User: The target is a YhbY family RNA-binding protein from Archaea.

Target sequence: MPKKPAPAPLSHHQLEPALRIGKAGITEETIKKLTHILKKNKTVKVKFLASAIQDNKKQLAEQLADSTNTKIVHRVGFVVVLARKS

Starting nanobody, numbered sequentially along the chain: QVQLVETGGGLVQAGGSLRLSCAASGRTFFILVMAWFRQAPGTEREFVALIRKSGKTQYADSVKGRFVISRDNDKNMAYLQMNSLKSEDTAIYYCGAMLPGRSGSYRDEANYDYWGQGTQVTVSS

Folding the sequences together gives this model.
């Protein structure tokens, strides 16, 4: 029974989002959770559910990056990957 | 539940300098933008400068090159260093705080969730 560990993908290509943002939008709890994750990981994948965004996906992603002092390294559709600046 | 308190206002001669401070308390971790607006008698409140939690800044054209906004996220403070003051800078200066999730311009006072009581700056010739 061969079990080979897969090569780790680049961190901004994580398969599953660490956090989803829904109808409540960007909340204080969201910022605290992402900040905690980013202390231990260079990057974090976040998915915006359709209920969280109407026409302002880019602005919300920018606000999320600002709030966590990170940069956006990937943004496609409803998915954003944030990375620590240092 | 954020409270903002401005200090540092006063009387200064044209060409002089003042430094305003805005202390935030309460649920400050959530503040996205801190900004300074000002209002002279008989006018609307106008944007002066803003600083995002990331450190990125914007300035009104009338103060660019003379005013410097800064922010200390650990102390929940924002500062406005005002240099080369002119009589037209005379106003009540207000500190504002914006939370995430709003659409539109960071320069629009309607998008700010919390305000201080203001501090008077008077520039004499």
């Amino acid at each position: 029974m061969p079990k080979k560990p897969a090569p780790a993908p680049l961190s901004h290509h994580q398969l599953e989002p660490a956090l989803r943002i829904g109808k409540a939008g960007i909340t204080e709890e969201t910022i605290k959770k992402l900040t905690h994750i980013l202390k231990k990981n260079k990057t974090v994948k976040v998915k915006f559910l359709a209920s969280a965004i109407q026409d302002n996906k880019k602005q919300l992603a920018e606000q999320l990056a600002d709030s966590t002092n990170t940069k956006i390294v990937h943004r496609v559709g409803f998915v954003v990957v944030l990375a620590r600046k240092s | 539940q954020v409270q903002l308190v401005e200090t540092g206002g006063g009387l200064v001669q044209a060409g002089g300098s003042l430094r305003l401070s805005c202390a935030a308390s309460g649920r400050t971790f959530f503040i996205l933008v801190m900004a300074w607006f000002r209002q002279a008698p008989g006018t609307e409140r106008e944007f002066v400068a803003l600083i995002r939690k990331s450190g990125k800044t914007q300035y009104a054209d009338s103060v660019k090159g003379r005013f410097v906004i800064s922010r200390d996220n650990d102390k929940n403070m924002a500062y406005l260093q005002m240099n080369s003051l002119k009589s037209e800078d005379t106003a009540i200066y207000y500190c504002g705080a914006m939370l995430p999730g709003r659409s539109g311009s960071y320069r629009d006072e309607a998008n700010y969730d919390y305000w201080g009581q203001g501090t008077q700056v008077t520039v004499s010739s």

The structures and binding outcomes here are all predictions, with no measurements behind them. What does P100W/S103R do to the nanobody?

Expert: Predicted binding is far weaker, so the starting design stays. In the nanobody's CDR3, P100 rests against target I26, while S103 only grazes target N56 and Q59. The mutant has no reliably predicted binding position. Two much larger side chains may crowd the loop, but neither can be blamed alone.

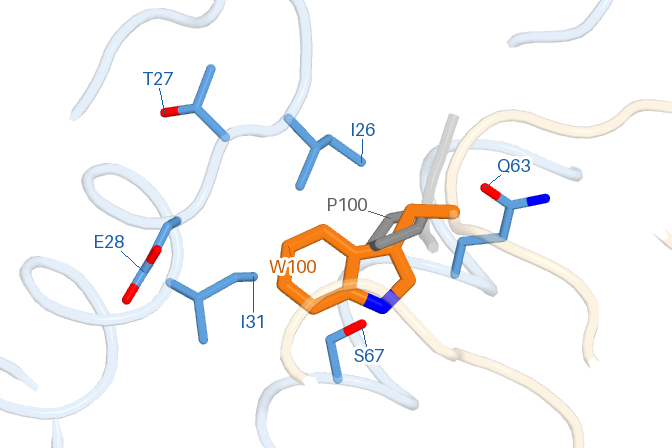
P100W, with the old side chain in gray, the new one in orange, and target I26, T27, E28, I31, Q63 and S67 in blue. In every panel, a dashed line is a polar contact in that particular model; the text counts only contacts that most of the models share.

User: What about S54P/S103G?

Expert: It comes out far behind the starting design in the prediction. S54, in CDR2, lies against target D66 and hydrogen-bonds to it. Proline lacks both serine's hydroxyl and a backbone NH, and glycine at 103 may loosen CDR3. Either could matter, but the mutant's placement is too uncertain to tell.

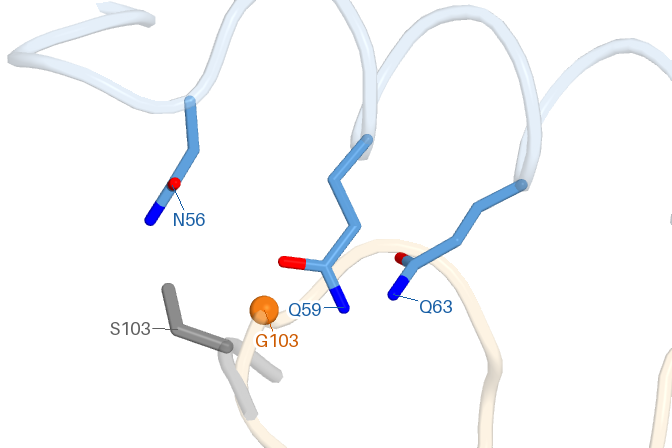
S103G laid onto the earlier design's pose, near target N56, Q59 and Q63.

User: And T57I/S103I?

Expert: Predicted affinity is higher, making this the best design so far. Where serine hardly reached the target, I103 packs against its N56, Q59 and L60. Position 57, in CDR2, has no lasting contact before or after. Added nonpolar packing at 103 is the likelier explanation, although the mutations are not separated.

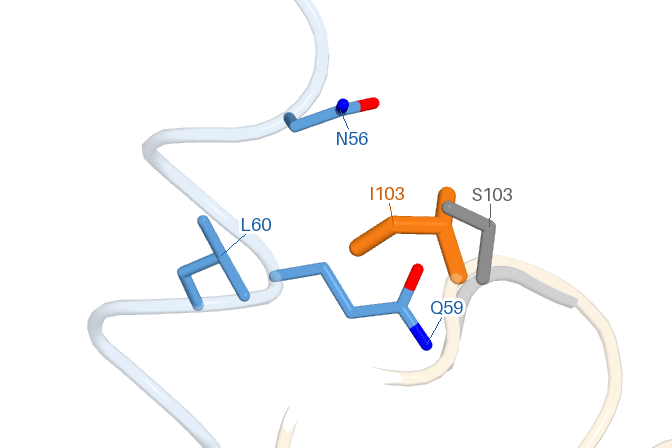
S103I beside target N56, Q59 and L60.

User: Building on that, how does F30I/K53N fare?

Expert: It is far inferior by the score and is dropped. F30, in CDR1, covers target I26, T27, E28 and I31. K53, in CDR2, leans on target S67 and hydrogen-bonds to its backbone. The mutant yields no dependable complex, perhaps because the smaller side chains cannot span those surfaces.

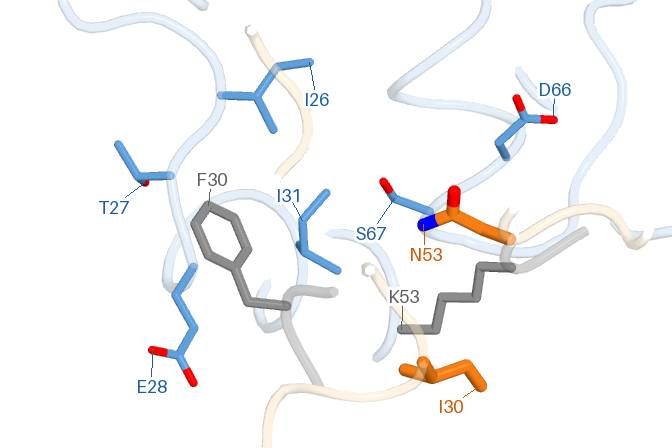
F30I/K53N overlaid on the earlier pose, with target I26, T27, E28, I31, D66 and S67.

User: What happens with L32Y alone?

Expert: The predicted effect is strongly negative, so leucine stays. In the best design so far, this CDR1 residue sits against Q63 on a target helix. With tyrosine, the nanobody cannot be placed with confidence, suggesting that the site has little room for a rigid aromatic ring.

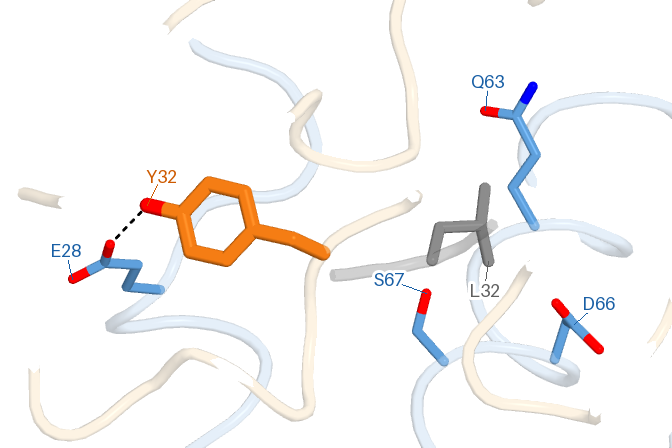
L32Y near target E28, Q63, D66 and S67.

User: How about R102E/I103T?

Expert: This mutant falls far behind in the prediction and is set aside. In CDR3, R102 hydrogen-bonds through its backbone to target Q63, and I103 contacts target N56, Q59 and L60. Glutamate reverses a charge and threonine trims nonpolar surface, but without a trustworthy structure the cause remains open.

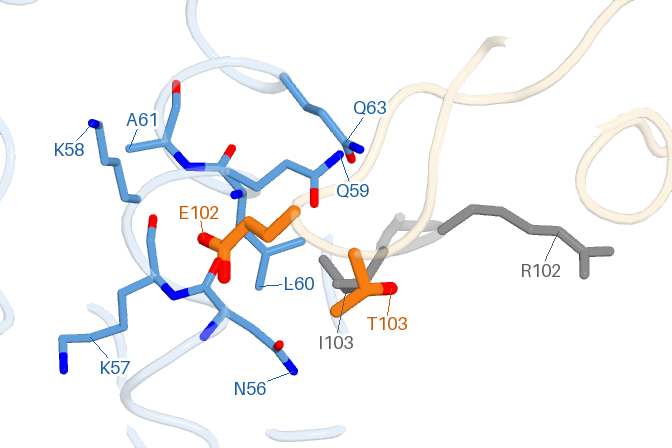
R102E/I103T laid onto the earlier pose, with target residues including N56, K58, Q59, L60 and Q63.

User: What does F30A/S54R do?

Expert: Predicted affinity is much lower, and neither mutation is kept. Alanine removes the ring that covers the target patch around I26 and I31. Arginine replaces the small serine bonded to target D66 and may be too bulky despite its complementary charge. Both are inferences, since no convincing binding mode emerges.

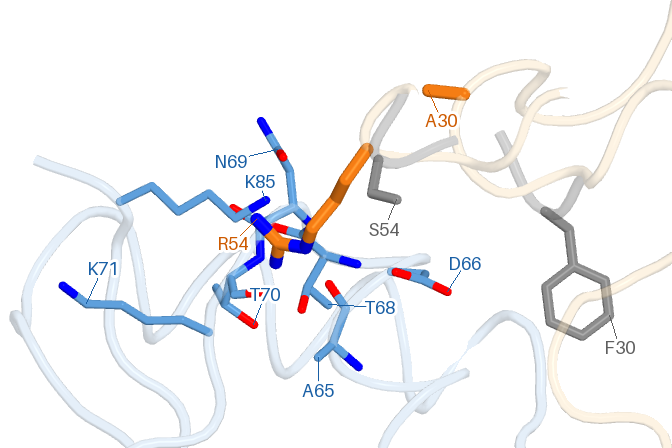
F30A/S54R superimposed on the earlier pose, with target residues including A65, D66, N69 and K85.

User: And F29S?

Expert: Predicted binding is about the same, and the best design so far keeps F29. This CDR1 ring lies on target I31, K32 and T35, whereas serine only brushes target E28. Losing that packing costs little, so a residue that looks well engaged may still be dispensable.

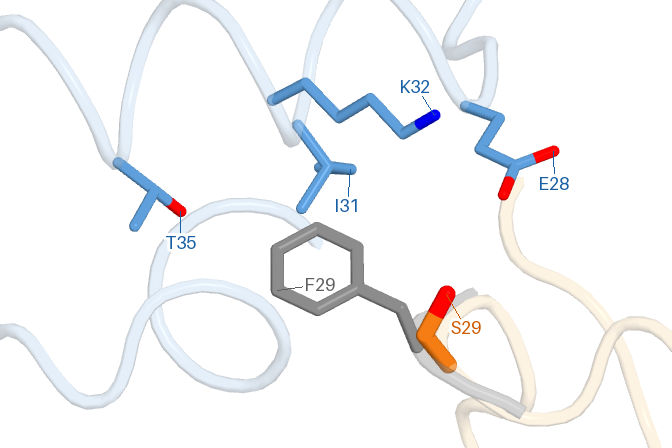
F29S beside target E28, I31, K32 and T35.

User: What is the effect of R107E?

Expert: It comes out ahead in the prediction and becomes the best design so far. Neither arginine nor glutamate at this CDR3 position makes steady contact with the target. Elsewhere, nanobody K56 gains a salt bridge to target D66. The charge reversal may act indirectly, as contacts at 107 do not explain the gain.

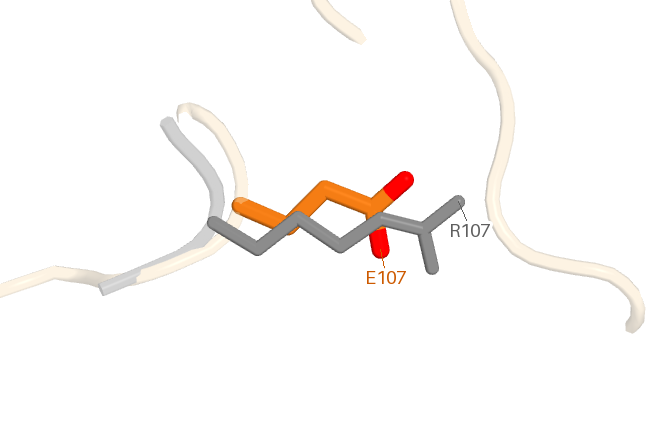
R107E, with no target residue close enough to be drawn.

User: With E107 in place, what about R52T/I103T?

Expert: Predicted binding is stronger, and both mutations join the best design so far. In CDR2, R52's salt bridge to target D66 gives way to a hydrogen bond and packing from T52. Nanobody K56 also loses its salt bridge, but the backbones of nanobody K53 and S54 gain hydrogen bonds to D66. T103 touches target N56, Q59 and L60, where I103 in the preceding design reaches just Q59 and L60.

A shorter residue at 52 may let the loop settle around D66, though the credit cannot be divided. Since T103 is accommodated here, R102E looks the likelier problem in R102E/I103T, with the caveat that the backgrounds differ.

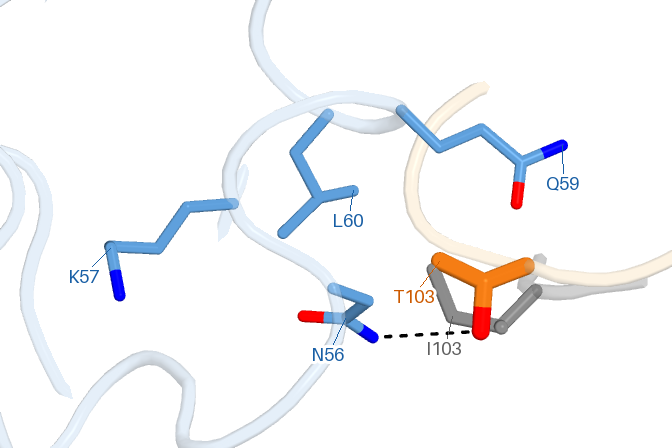
I103T beside target N56, K57, Q59 and L60.

User: How does R27S/T52Y compare?

Expert: It is inferior by the score and is not retained. R27, in CDR1, forms a salt bridge with target E28, which serine scarcely reaches. Y52 still lies against target D66 but loses threonine's hydrogen bond. Nanobody F29 gains packing on target T35, nanobody K56 a salt bridge to target D66, and nanobody Y106 a hydrogen bond to target Q59, yet these apparently fail to compensate.

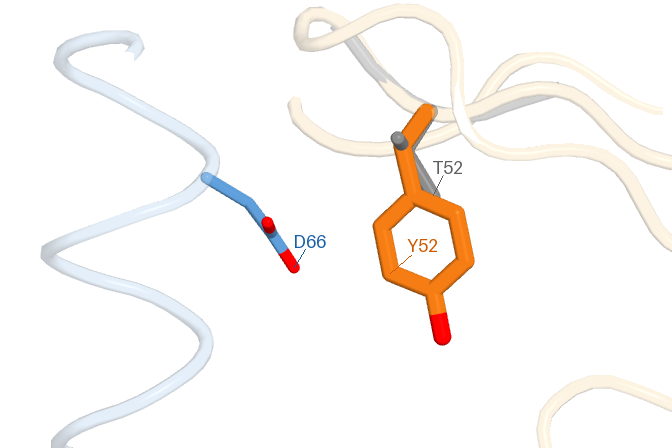
T52Y next to target D66.

User: What about L32D?

Expert: Predicted affinity is far lower, so L32 remains. Leucine packs against target Q63 and D66. Aspartate still touches D66, bringing two negative charges together, and nanobody Y106 loses its hydrogen bond to target Q63. Repulsion probably adds to the cost of losing leucine's fit.

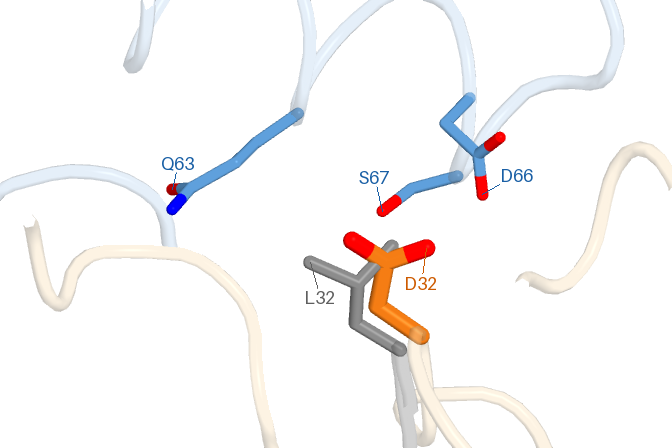
L32D near target Q63, D66 and S67.

User: And P100N/G104L?

Expert: The prediction puts it far behind the best design so far. N100 keeps the contact with target I26 and adds a hydrogen bond to target S67, while L104 preserves the backbone bond to target Q59. These contacts do not explain the drop. Proline's rigidity or glycine's flexibility may help shape CDR3, and both residues stay.

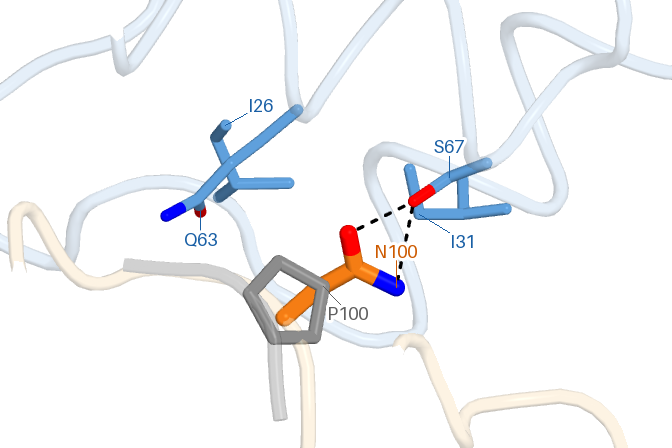
P100N among target I26, I31, Q63 and S67.

User: What does G104H do by itself?

Expert: It has a large negative predicted effect and is discarded. G104 bonds through its backbone to target Q59, and with histidine there is no credible placement on the target. This single mutation suggests that the position needs glycine's small size or unusual backbone angles.

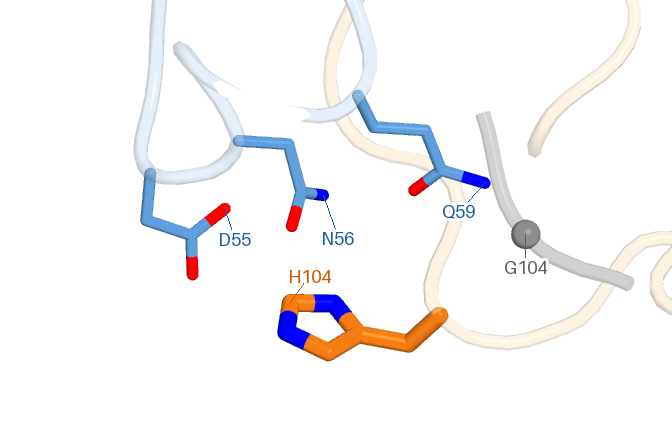
G104H near target D55, N56 and Q59.

User: How does P100L fare?

Expert: Predicted binding is much weaker, so proline is kept. Leucine reaches beyond target I26 to I31, Q63 and S67. However, nanobody F30 loses its packing on target I26 and I31, and nanobody F29 comes away from target K32. The larger side chain seems to gain its contacts by displacing CDR1.

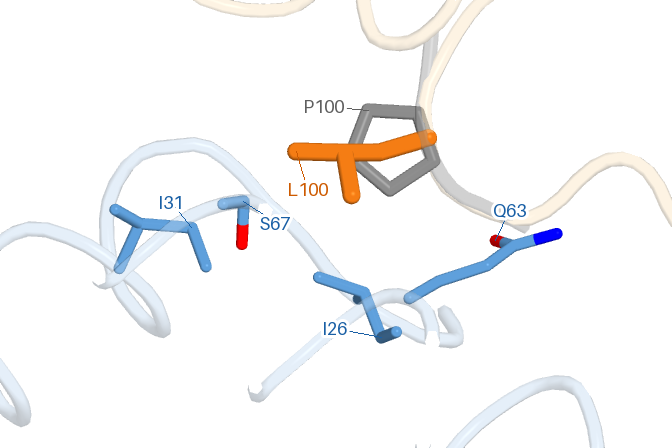
P100L with target I26, I31, Q63 and S67.

User: What happens with L32G/K53Y?

Expert: By the score it is far inferior, and the best design so far stands. Y53 retains lysine's backbone bond to target D66 and its packing on target S67. G32, though, loses target Q63 and only skims D66. Nanobody F30 loses target I26 and T27, while nanobody F29 trades packing on target I31 for a backbone bond to target E28. This points toward a disturbed CDR1, without clearing K53Y.

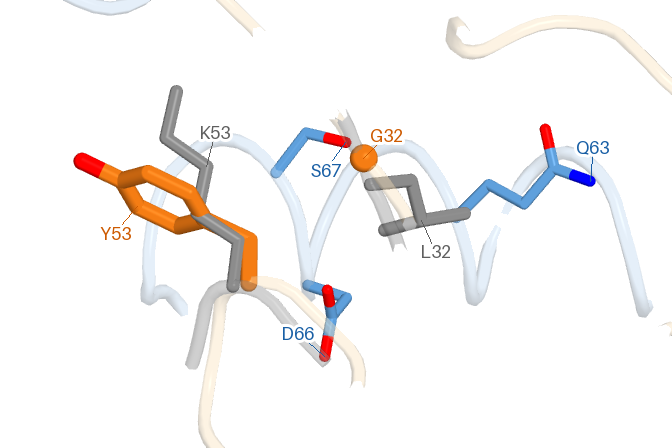
L32G/K53Y beside target Q63, D66 and S67.

User: And R27N/L32T?

Expert: This pair has much lower predicted affinity and is not carried forward. N27 gives up the salt bridge to target E28, and T32 makes only glancing contact with target D66 and S67 in place of leucine's packing. Nanobody F30 shifts from target I26 and T27 toward target K32, which nanobody F29 no longer touches. Either mutation may unseat CDR1.

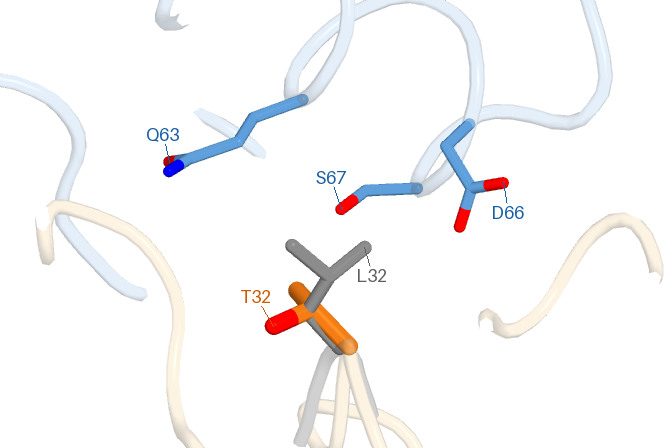
L32T near target Q63, D66 and S67.

User: What about K53S/T103Y?

Expert: It comes out far behind in the prediction, so K53 and T103 stay. Serine shortens the side chain resting on target S67, and tyrosine may be too large for the spot threonine fills beside target N56, Q59 and L60. The modelled complex is too uncertain to distinguish these explanations.

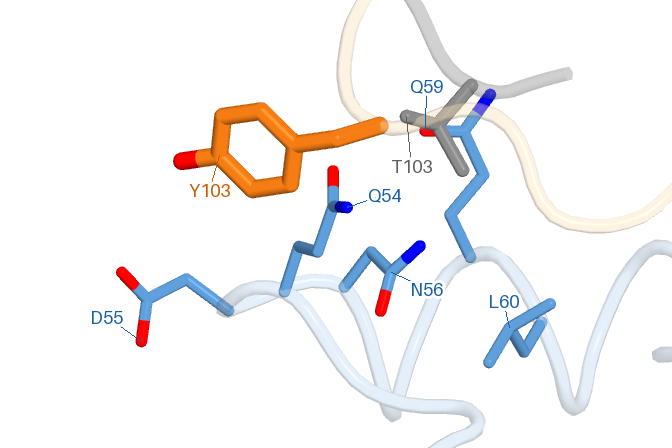
T103Y with target Q54, D55, N56, Q59 and L60.

User: Which design is best overall?

Expert: It is the one carrying R52T/T57I/S103T/R107E relative to the start. Its predicted binding is far stronger than the starting nanobody's, and its interface is modelled with confidence.

Final sequence: QVQLVETGGGLVQAGGSLRLSCAASGRTFFILVMAWFRQAPGTEREFVALITKSGKIQYADSVKGRFVISRDNDKNMAYLQMNSLKSEDTAIYYCGAMLPGRTGSYEDEANYDYWGQGTQVTVSS

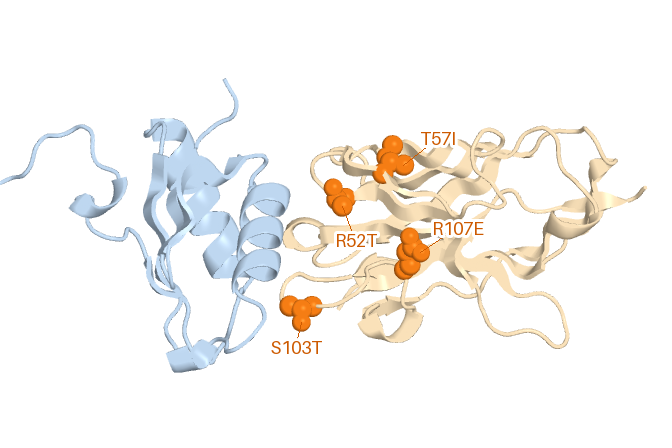
The whole final complex, with the target in pale blue, the nanobody in pale orange and the side chains that differ from the start as orange spheres.

User: What does this target want from a binder?

Expert: In CDR1, the predictions favor an aromatic F30 over target I26 and I31, and a positive R27 opposite target E28, though both are only changed alongside other residues. A medium-sized nonpolar L32 suits target Q63 and D66, while the ring of nanobody F29 appears optional.

In CDR2, they favor small hydroxyl side chains at 52 and 54 that join the backbone in hydrogen-bonding to target D66, with nanobody K53 resting on target S67.

In CDR3, they favor P100 against target I26, backbone bonds from G101 and R102 to target Q63, and one from G104 to target Q59. Nanobody Y106 also bonds to Q63. A compact branched residue at 103, threonine or isoleucine, fits target N56, Q59 and L60, and glutamate is preferred to arginine at 107 despite making no steady contact.

The predictions argue against replacing P100 or G104, against an acidic or aromatic residue at 32 and, less certainly, against very small residues at 32 or bulky ones at 52 and 103. Added contacts do not appear to help when they cost CDR1 its packing.